Q: What is the target?

A: It is a carrier domain-containing protein from an unclassified Rhizobacter, and the sequence used may be just one domain of it. The site is a largely helical surface with adjoining loops. All structures and binding effects here are computational predictions, not measurements.

Q: The binder is a 78-residue minibinder, and these are the sequences.

Target: MSNKSYALQDVQDCVIQALAKQAGCEARAIGPQHSLKHLGLSSIEATAFVGHIEESLDLMLDLTILYDHATVESLTRYLFDRLVAKTAATAVAVPAGLD

Starting binder: SLTEEEERIGGAVFSRTMKRIFRDYGKAFDELSPEEKERIFMEYLGESVEEEKRENGYEFDDEEFKAFVLRHFKRFLQ

Backbone model:
């Protein structure tokens, strides 16, 4: 049930599962430093990968995010920030600049 | 060439186009010839461009814009 805030680890797990499914890798072999730049996915496979994440996290994402993020960790932080922004209507005191 | 806004809109339109192709063809799209892939992409792109114009009111030359999208994102059709 995704009606609550996601922890960063939950978002990372989502990315890992999507990658394992769409790229044919084993999830346990995928760590935060795993490269997204050299996956060899076709455009449709990349679309399926991003679509998996969209469905899991209830987000709307551009395929171009695969250009912007070199690793699982980088993509995870972007997605987490998107989820925080999506719930910004609540009075959550989460710092905007966690960096 | 294109402005920063046109590049941003190009990315969004490309993404919408590919998502719709995936909806209708799934991974079978990869089995099509390069010529058929381009033909289908351009058909779906046309719809996405028209929808973007309706939603956001941009004023680009449609043929020039579609050529830009194809040229810059064609490697994703491979």
């Amino acid at each position: 049930m995704s009606n609550k805030s996601y922890a960063l680890q939950d978002v990372q797990d989502c990315v890992i599962q999507a990658l394992a499914k769409q790229a044919g890798c084993e999830a346990r072999a995928i760590g935060p430093q795993h490269s997204l730049k050299h996956l060899g996915l076709s455009s449709i496979e990349a679309t399926a990968f991003v679509g998996h994440i969209e469905e899991s996290l209830d987000l709307m994402l551009d395929l171009t995010i695969l250009y912007d993020h070199a690793t699982v960790e980088s993509l995870t932080r972007y997605l987490f920030d998107r989820l925080v922004a999506k719930t910004a209507a609540t009075a959550v005191a989460v710092p905007a600049g966690l960096d | 060439s294109l402005t920063e806004e046109e590049e941003r809109i190009g990315g969004a339109v490309f993404s919408r186009t590919m998502k719709r192709i995936f909806r209708d063809y799934g991974k079978a799209f990869d089995e099509l010839s390069p010529e058929e892939k381009e033909r289908i992409f351009m058909e779906y792109l046309g719809e996405s461009v028209e929808e973007e114009k309706r939603e956001n009111g941009y004023e680009f030359d449609d043929e020039e814009f579609k050529a830009f999208v194809l040229r810059h994102f064609k490697r994703f059709l491979q």

How do they meet?

A: On binder helix 1, F14 and M18 lie against target L63, S15 hydrogen-bonds to that residue's backbone, and K19 forms a salt bridge with target E54. Binder M18, I21, F22, K27 and F29 gather around target I44. On binder helix 4, F76 rests on target Y67. Each candidate is compared with the reference, the best design so far, and all substitutions are in the binder.

Q: G11, in helix 1, has no consistent contact with the target. What does G11A do?

A: Predicted binding is greatly improved, and this candidate becomes the reference. A11 rests against target T64, while binder H72 gains contact with T64 and hydrogen bonds to target Y67. The methyl group probably fills a small gap, and alanine may also steady the helix better than flexible glycine.

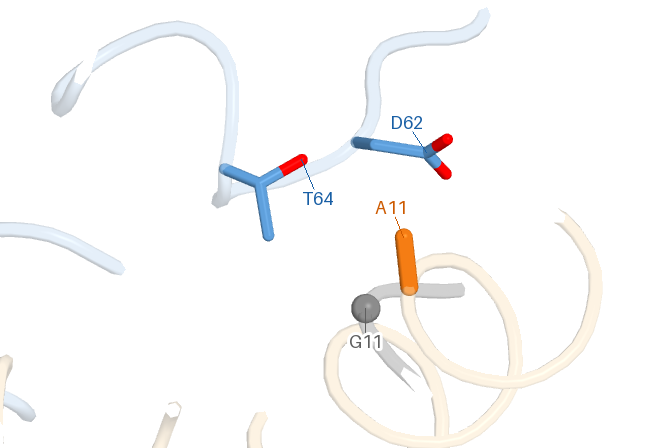
G11A near target D62 and T64, with the old side chain in gray, the new one in orange and target residues in blue. Here and below, any dashes link polar atoms that lie close in one sampled model; only those that persist from model to model count as bonds in the text.

Q: S15, a turn further along, hydrogen-bonds to the backbone of target L63. What about S15T?

A: Predicted binding is essentially unchanged, so serine stays. Threonine keeps the hydrogen bond and adds contact with target D62 and L63, but its extra methyl brings no clear advantage in this setting.

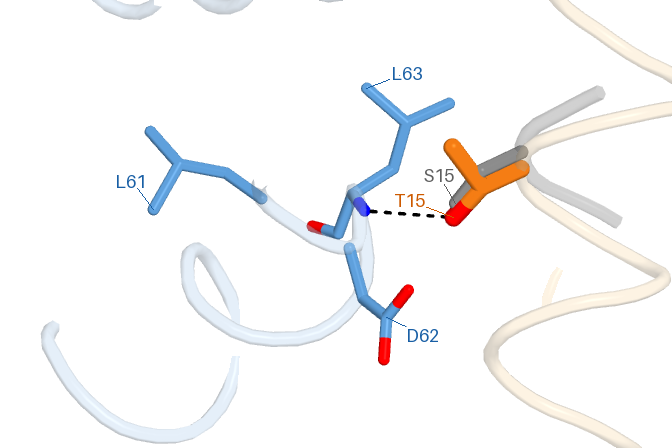
S15T beside target L61, D62 and L63.

Q: Its neighbor F14 leans on target L63. How does F14N fare?

A: It is predicted to be strongly deleterious. The complex cannot be modelled with confidence, so no new contacts can be described. A short polar amide is probably a poor replacement for a ring covering a hydrophobic leucine.

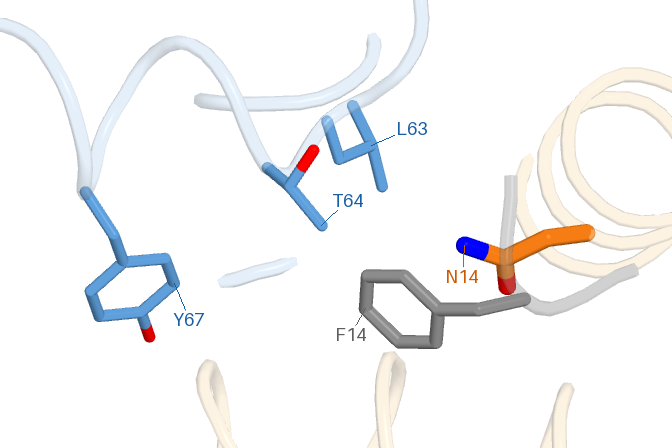
F14N with target L63, T64 and Y67.

Q: In the reference, F76 of helix 4 touches target S43, A46, L63, L66 and Y67. What happens with F76L?

A: This is expected to hurt, and phenylalanine remains. L76 only grazes Y67, and binder H72 loses a hydrogen bond to that tyrosine, although binder I21 gains contact with target I44. In this design, the smaller side chain seems unable to settle into the space the ring occupied.

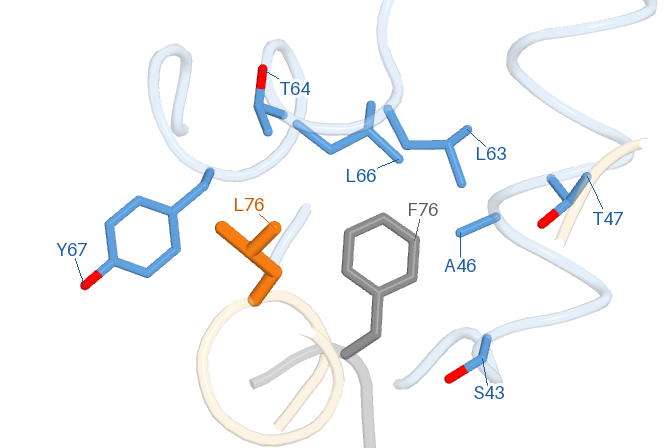
F76L among target S43, A46, T47, L63, T64, L66 and Y67.

Q: H72, also in helix 4, touches target T64 and Y67, hydrogen-bonding to the tyrosine through both side chain and backbone. And H72L?

A: The substitution is predicted to boost binding and joins G11A in the reference. L72 keeps the T64 contact and the backbone hydrogen bond, and binder S15 now nestles against target L63. The histidine's side-chain bond is evidently dispensable. Leucine may fit more snugly and cost less to remove from water.

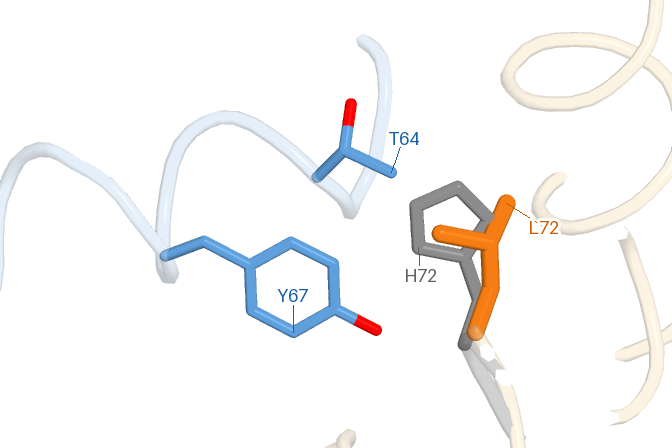
H72L next to target T64 and Y67.

Q: F76 still spans the patch from target S43 to Y67. What does F76H give?

A: Predicted binding is sharply reduced. H76 merely brushes target L41 and Y67. Elsewhere, binder K27 loses its salt bridge to target E45 and S15 loses its close fit against L63, while binder F22 and L72 gain contact with T47 and Y67, respectively. A polar ring probably suits this largely hydrophobic patch poorly, and the interface rearranges.

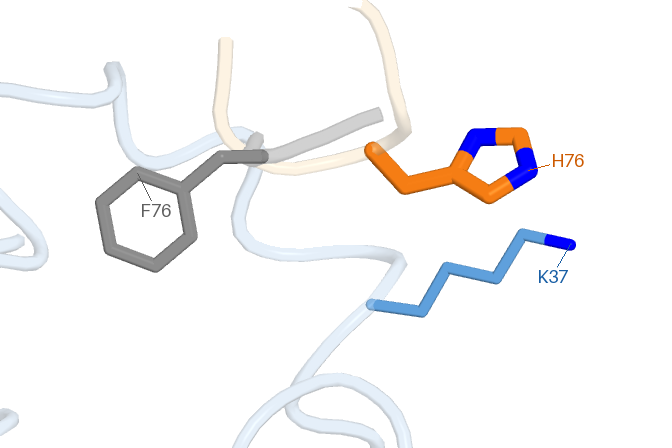
F76H with target K37, the old binder being laid onto the new pose.

Q: K74 is in helix 4 but has no lasting contact with the target. Does K74R matter?

A: It is predicted to be neutral and is not kept. Arginine does not engage the target either, and it preserves the positive charge, so there is little reason for a difference.

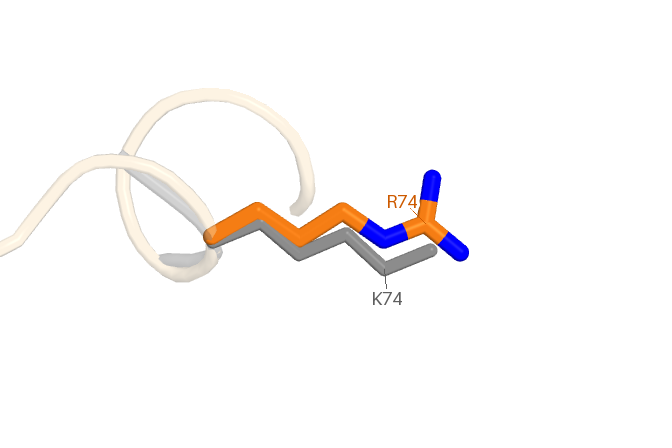
K74R, with no target residue close enough to be drawn.

Q: S15 touches target L63 and bonds to its backbone, while L77 lies against target K37 and A46. What about S15M+L77Y?

A: The pair is predicted to diminish binding severely, and no reliable arrangement of the complex emerges. Methionine lacks the hydroxyl for the hydrogen bond, and tyrosine may crowd the end of helix 4. Either or both could be responsible.

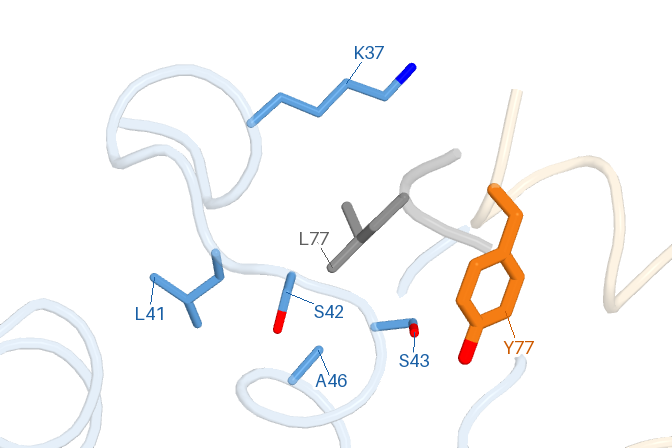
L77Y near target K37, L41, S42, S43 and A46, with the variant laid onto the earlier design's pose.

Q: I21, in helix 1, sits against target I44. How does I21F do?

A: It is expected to hurt badly. The predicted placement of the binder becomes too uncertain to interpret. Both residues are hydrophobic, so shape is the likelier problem: a rigid ring may not fit among the binder side chains surrounding I44.

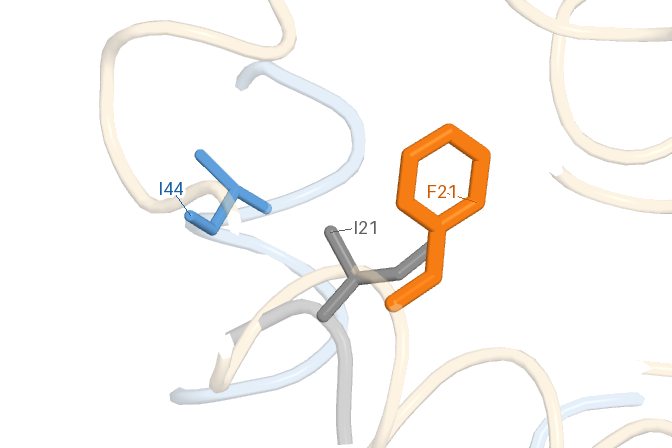
I21F beside target I44.

Q: F22 covers target I44 and A48, and L72 touches T64 and makes a backbone hydrogen bond to Y67. What comes of F22V+L72Y?

A: Predicted binding is greatly reduced. V22 touches I44 and T47 but misses A48, while Y72 retains the leucine's interactions and also lies against Y67. Binder D30 shifts against I44 and away from the like charge of target E45. Losing the large ring at 22 may be costly, but the contacts don't clearly explain so large a drop, and neither substitution can be singled out.

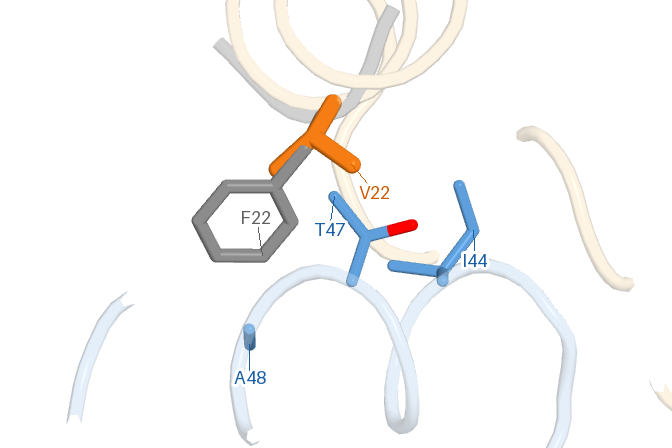
F22V with target I44, T47 and A48.

Q: S15 still holds target L63, and F76 still touches S43, A46, L63, L66 and Y67. What about S15T+F76L?

A: Together they are predicted to be beneficial, and both enter the reference. T15 keeps the hydrogen bond and touches D62 and L63. This time L76 settles against S43, A46 and Y67, with a backbone hydrogen bond to Y67. Binder F14 and L72 also close in on that tyrosine, though binder K27 fits less closely against target E45.

Neither substitution was favored alone, but those candidates still had H72. The smaller residue at 76 may let its neighbors gather around Y67, provided T15, L72 or both are present.

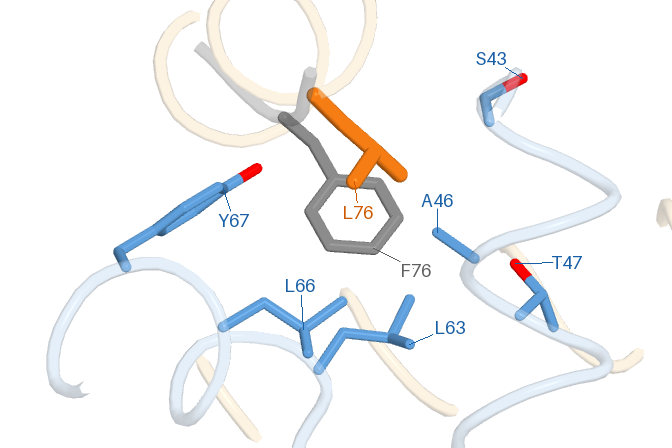
F76L, made together with S15T, among target S43, A46, T47, L63, L66 and Y67.

Q: In this reference, L77 only skims target S43. Does L77I make a difference?

A: Predicted binding is about the same, so leucine stays. Isoleucine makes equally marginal contact with S43, and the different branching probably matters little at the edge of the interface.

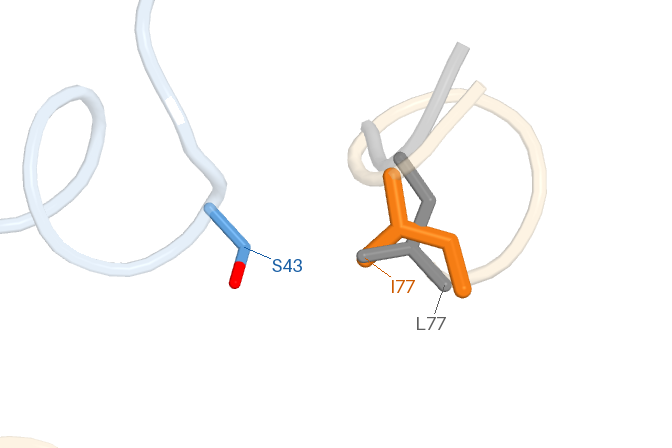
L77I near target S43.

Q: F14 now lies against both L63 and Y67 of the target. What does F14Y do?

A: It is predicted to diminish binding. Y14 keeps both contacts, reaches target T64 and hydrogen-bonds to Y67, but binder L76 loses its backbone bond to Y67. The hydroxyl may disturb the arrangement around that tyrosine. As with asparagine, added polarity seems unwelcome here, even when it supplies a hydrogen bond.

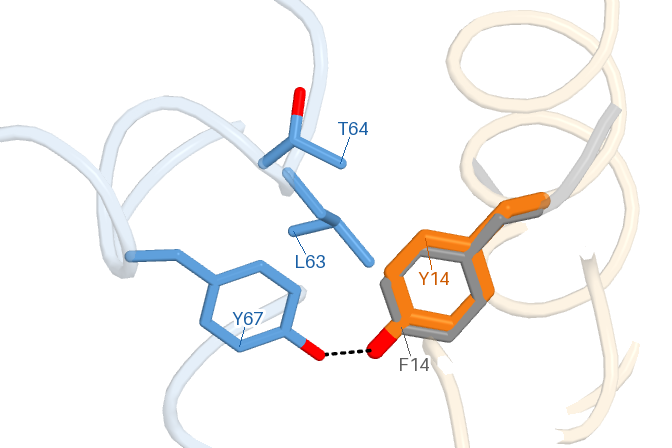
F14Y with target L63, T64 and Y67.

Q: Neither V13 in helix 1 nor G46 in helix 3 regularly touches the target. What about V13T+G46N?

A: The combination is predicted to be neutral and is not adopted. Both new residues also stay clear of the target, which probably explains the lack of effect.

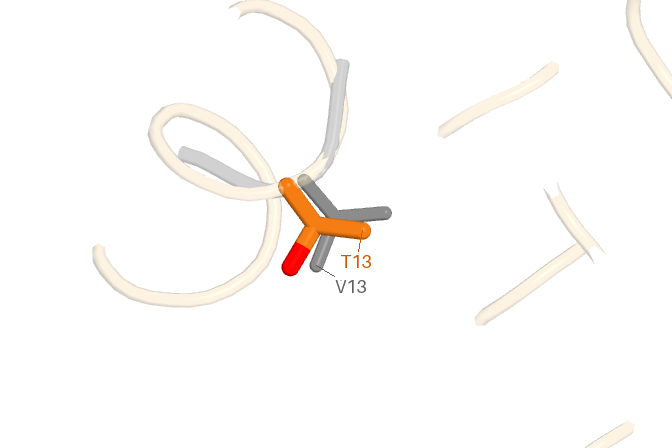
V13T, with no target residue near enough to be drawn.

Q: L76 touches target S43, A46 and Y67 and makes its backbone bond to Y67. What happens with L76F?

A: Restoring the ring is expected to hurt, so leucine remains. F76 keeps those interactions and regains target L63 and L66, but binder F14 loses contact with Y67. This isolates a predicted benefit of leucine when T15 and L72 are present. The ring touches more of the target, but perhaps at a neighbor's expense.

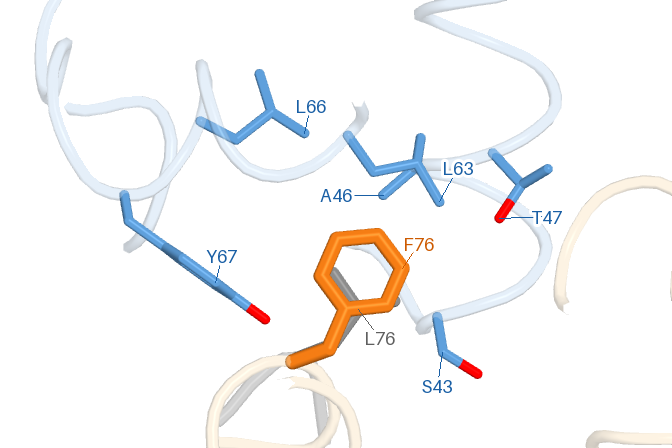
L76F among target S43, A46, T47, L63, L66 and Y67.

Q: G26, in a binder loop, has only glancing contact with target I44. And G26E?

A: Predicted binding is effectively unchanged, and glycine stays. Glutamate likewise just grazes I44, so its charge probably remains out in the solvent.

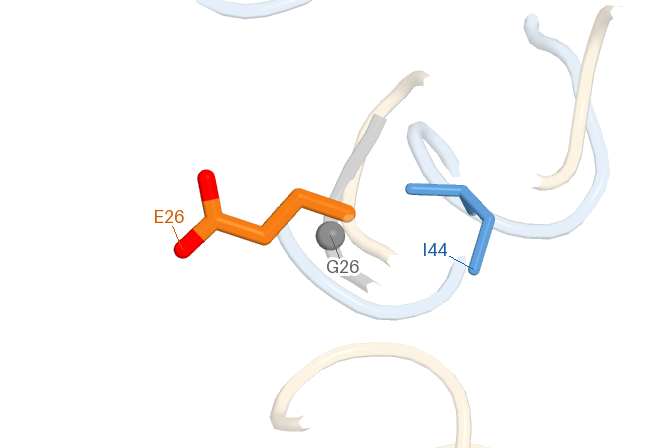
G26E near target I44.

Q: Which design comes out best overall?

A: The one carrying G11A+S15T+H72L+F76L. Its predicted binding is greatly improved over the start, and its interface is modelled with confidence.

Final binder: SLTEEEERIGAAVFTRTMKRIFRDYGKAFDELSPEEKERIFMEYLGESVEEEKRENGYEFDDEEFKAFVLRLFKRLLQ

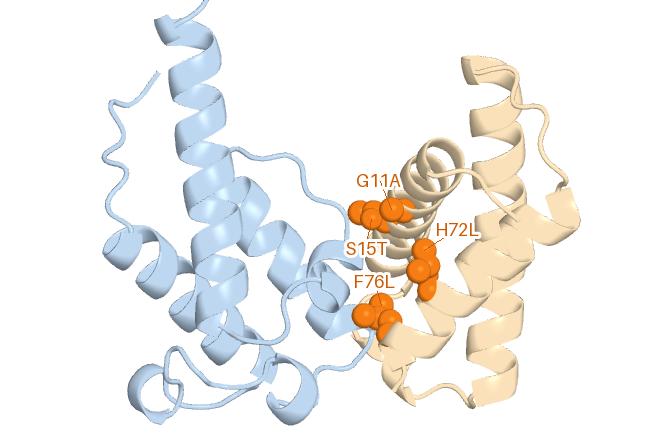
The whole final complex, with the target in pale blue, the binder in pale orange and side chains that differ from the start as orange spheres.

Q: So what does this target want from a binder?

A: The predictions favor closely fitted, mostly nonpolar side chains around target L63, T64 and Y67. On the binder, that means alanine at 11, phenylalanine at 14 and leucine at 72, with a small hydroxyl-bearing residue at 15 to bond to the L63 backbone. Position 76 needs a hydrophobic residue matched to its neighbors: phenylalanine is preferred alongside S15 and H72, leucine alongside T15 and L72.

The favored design also keeps binder M18 against target S43 and L63, and F22 and F29 over target I44. Binder K19 and K27 form salt bridges with target E54 and E45, and binder D30 hydrogen-bonds to target S42. None of these is varied alone, so their individual worth is uncertain.

The predictions argue against polar groups at 14, histidine at 76 and a bulky ring at 21, and against the pairs S15M+L77Y and F22V+L72Y. The single substitutions at 26, 74 and 77, and the pair at 13 and 46, offer little. Extra contacts at one position are not enough if they come at the cost of the fit around it.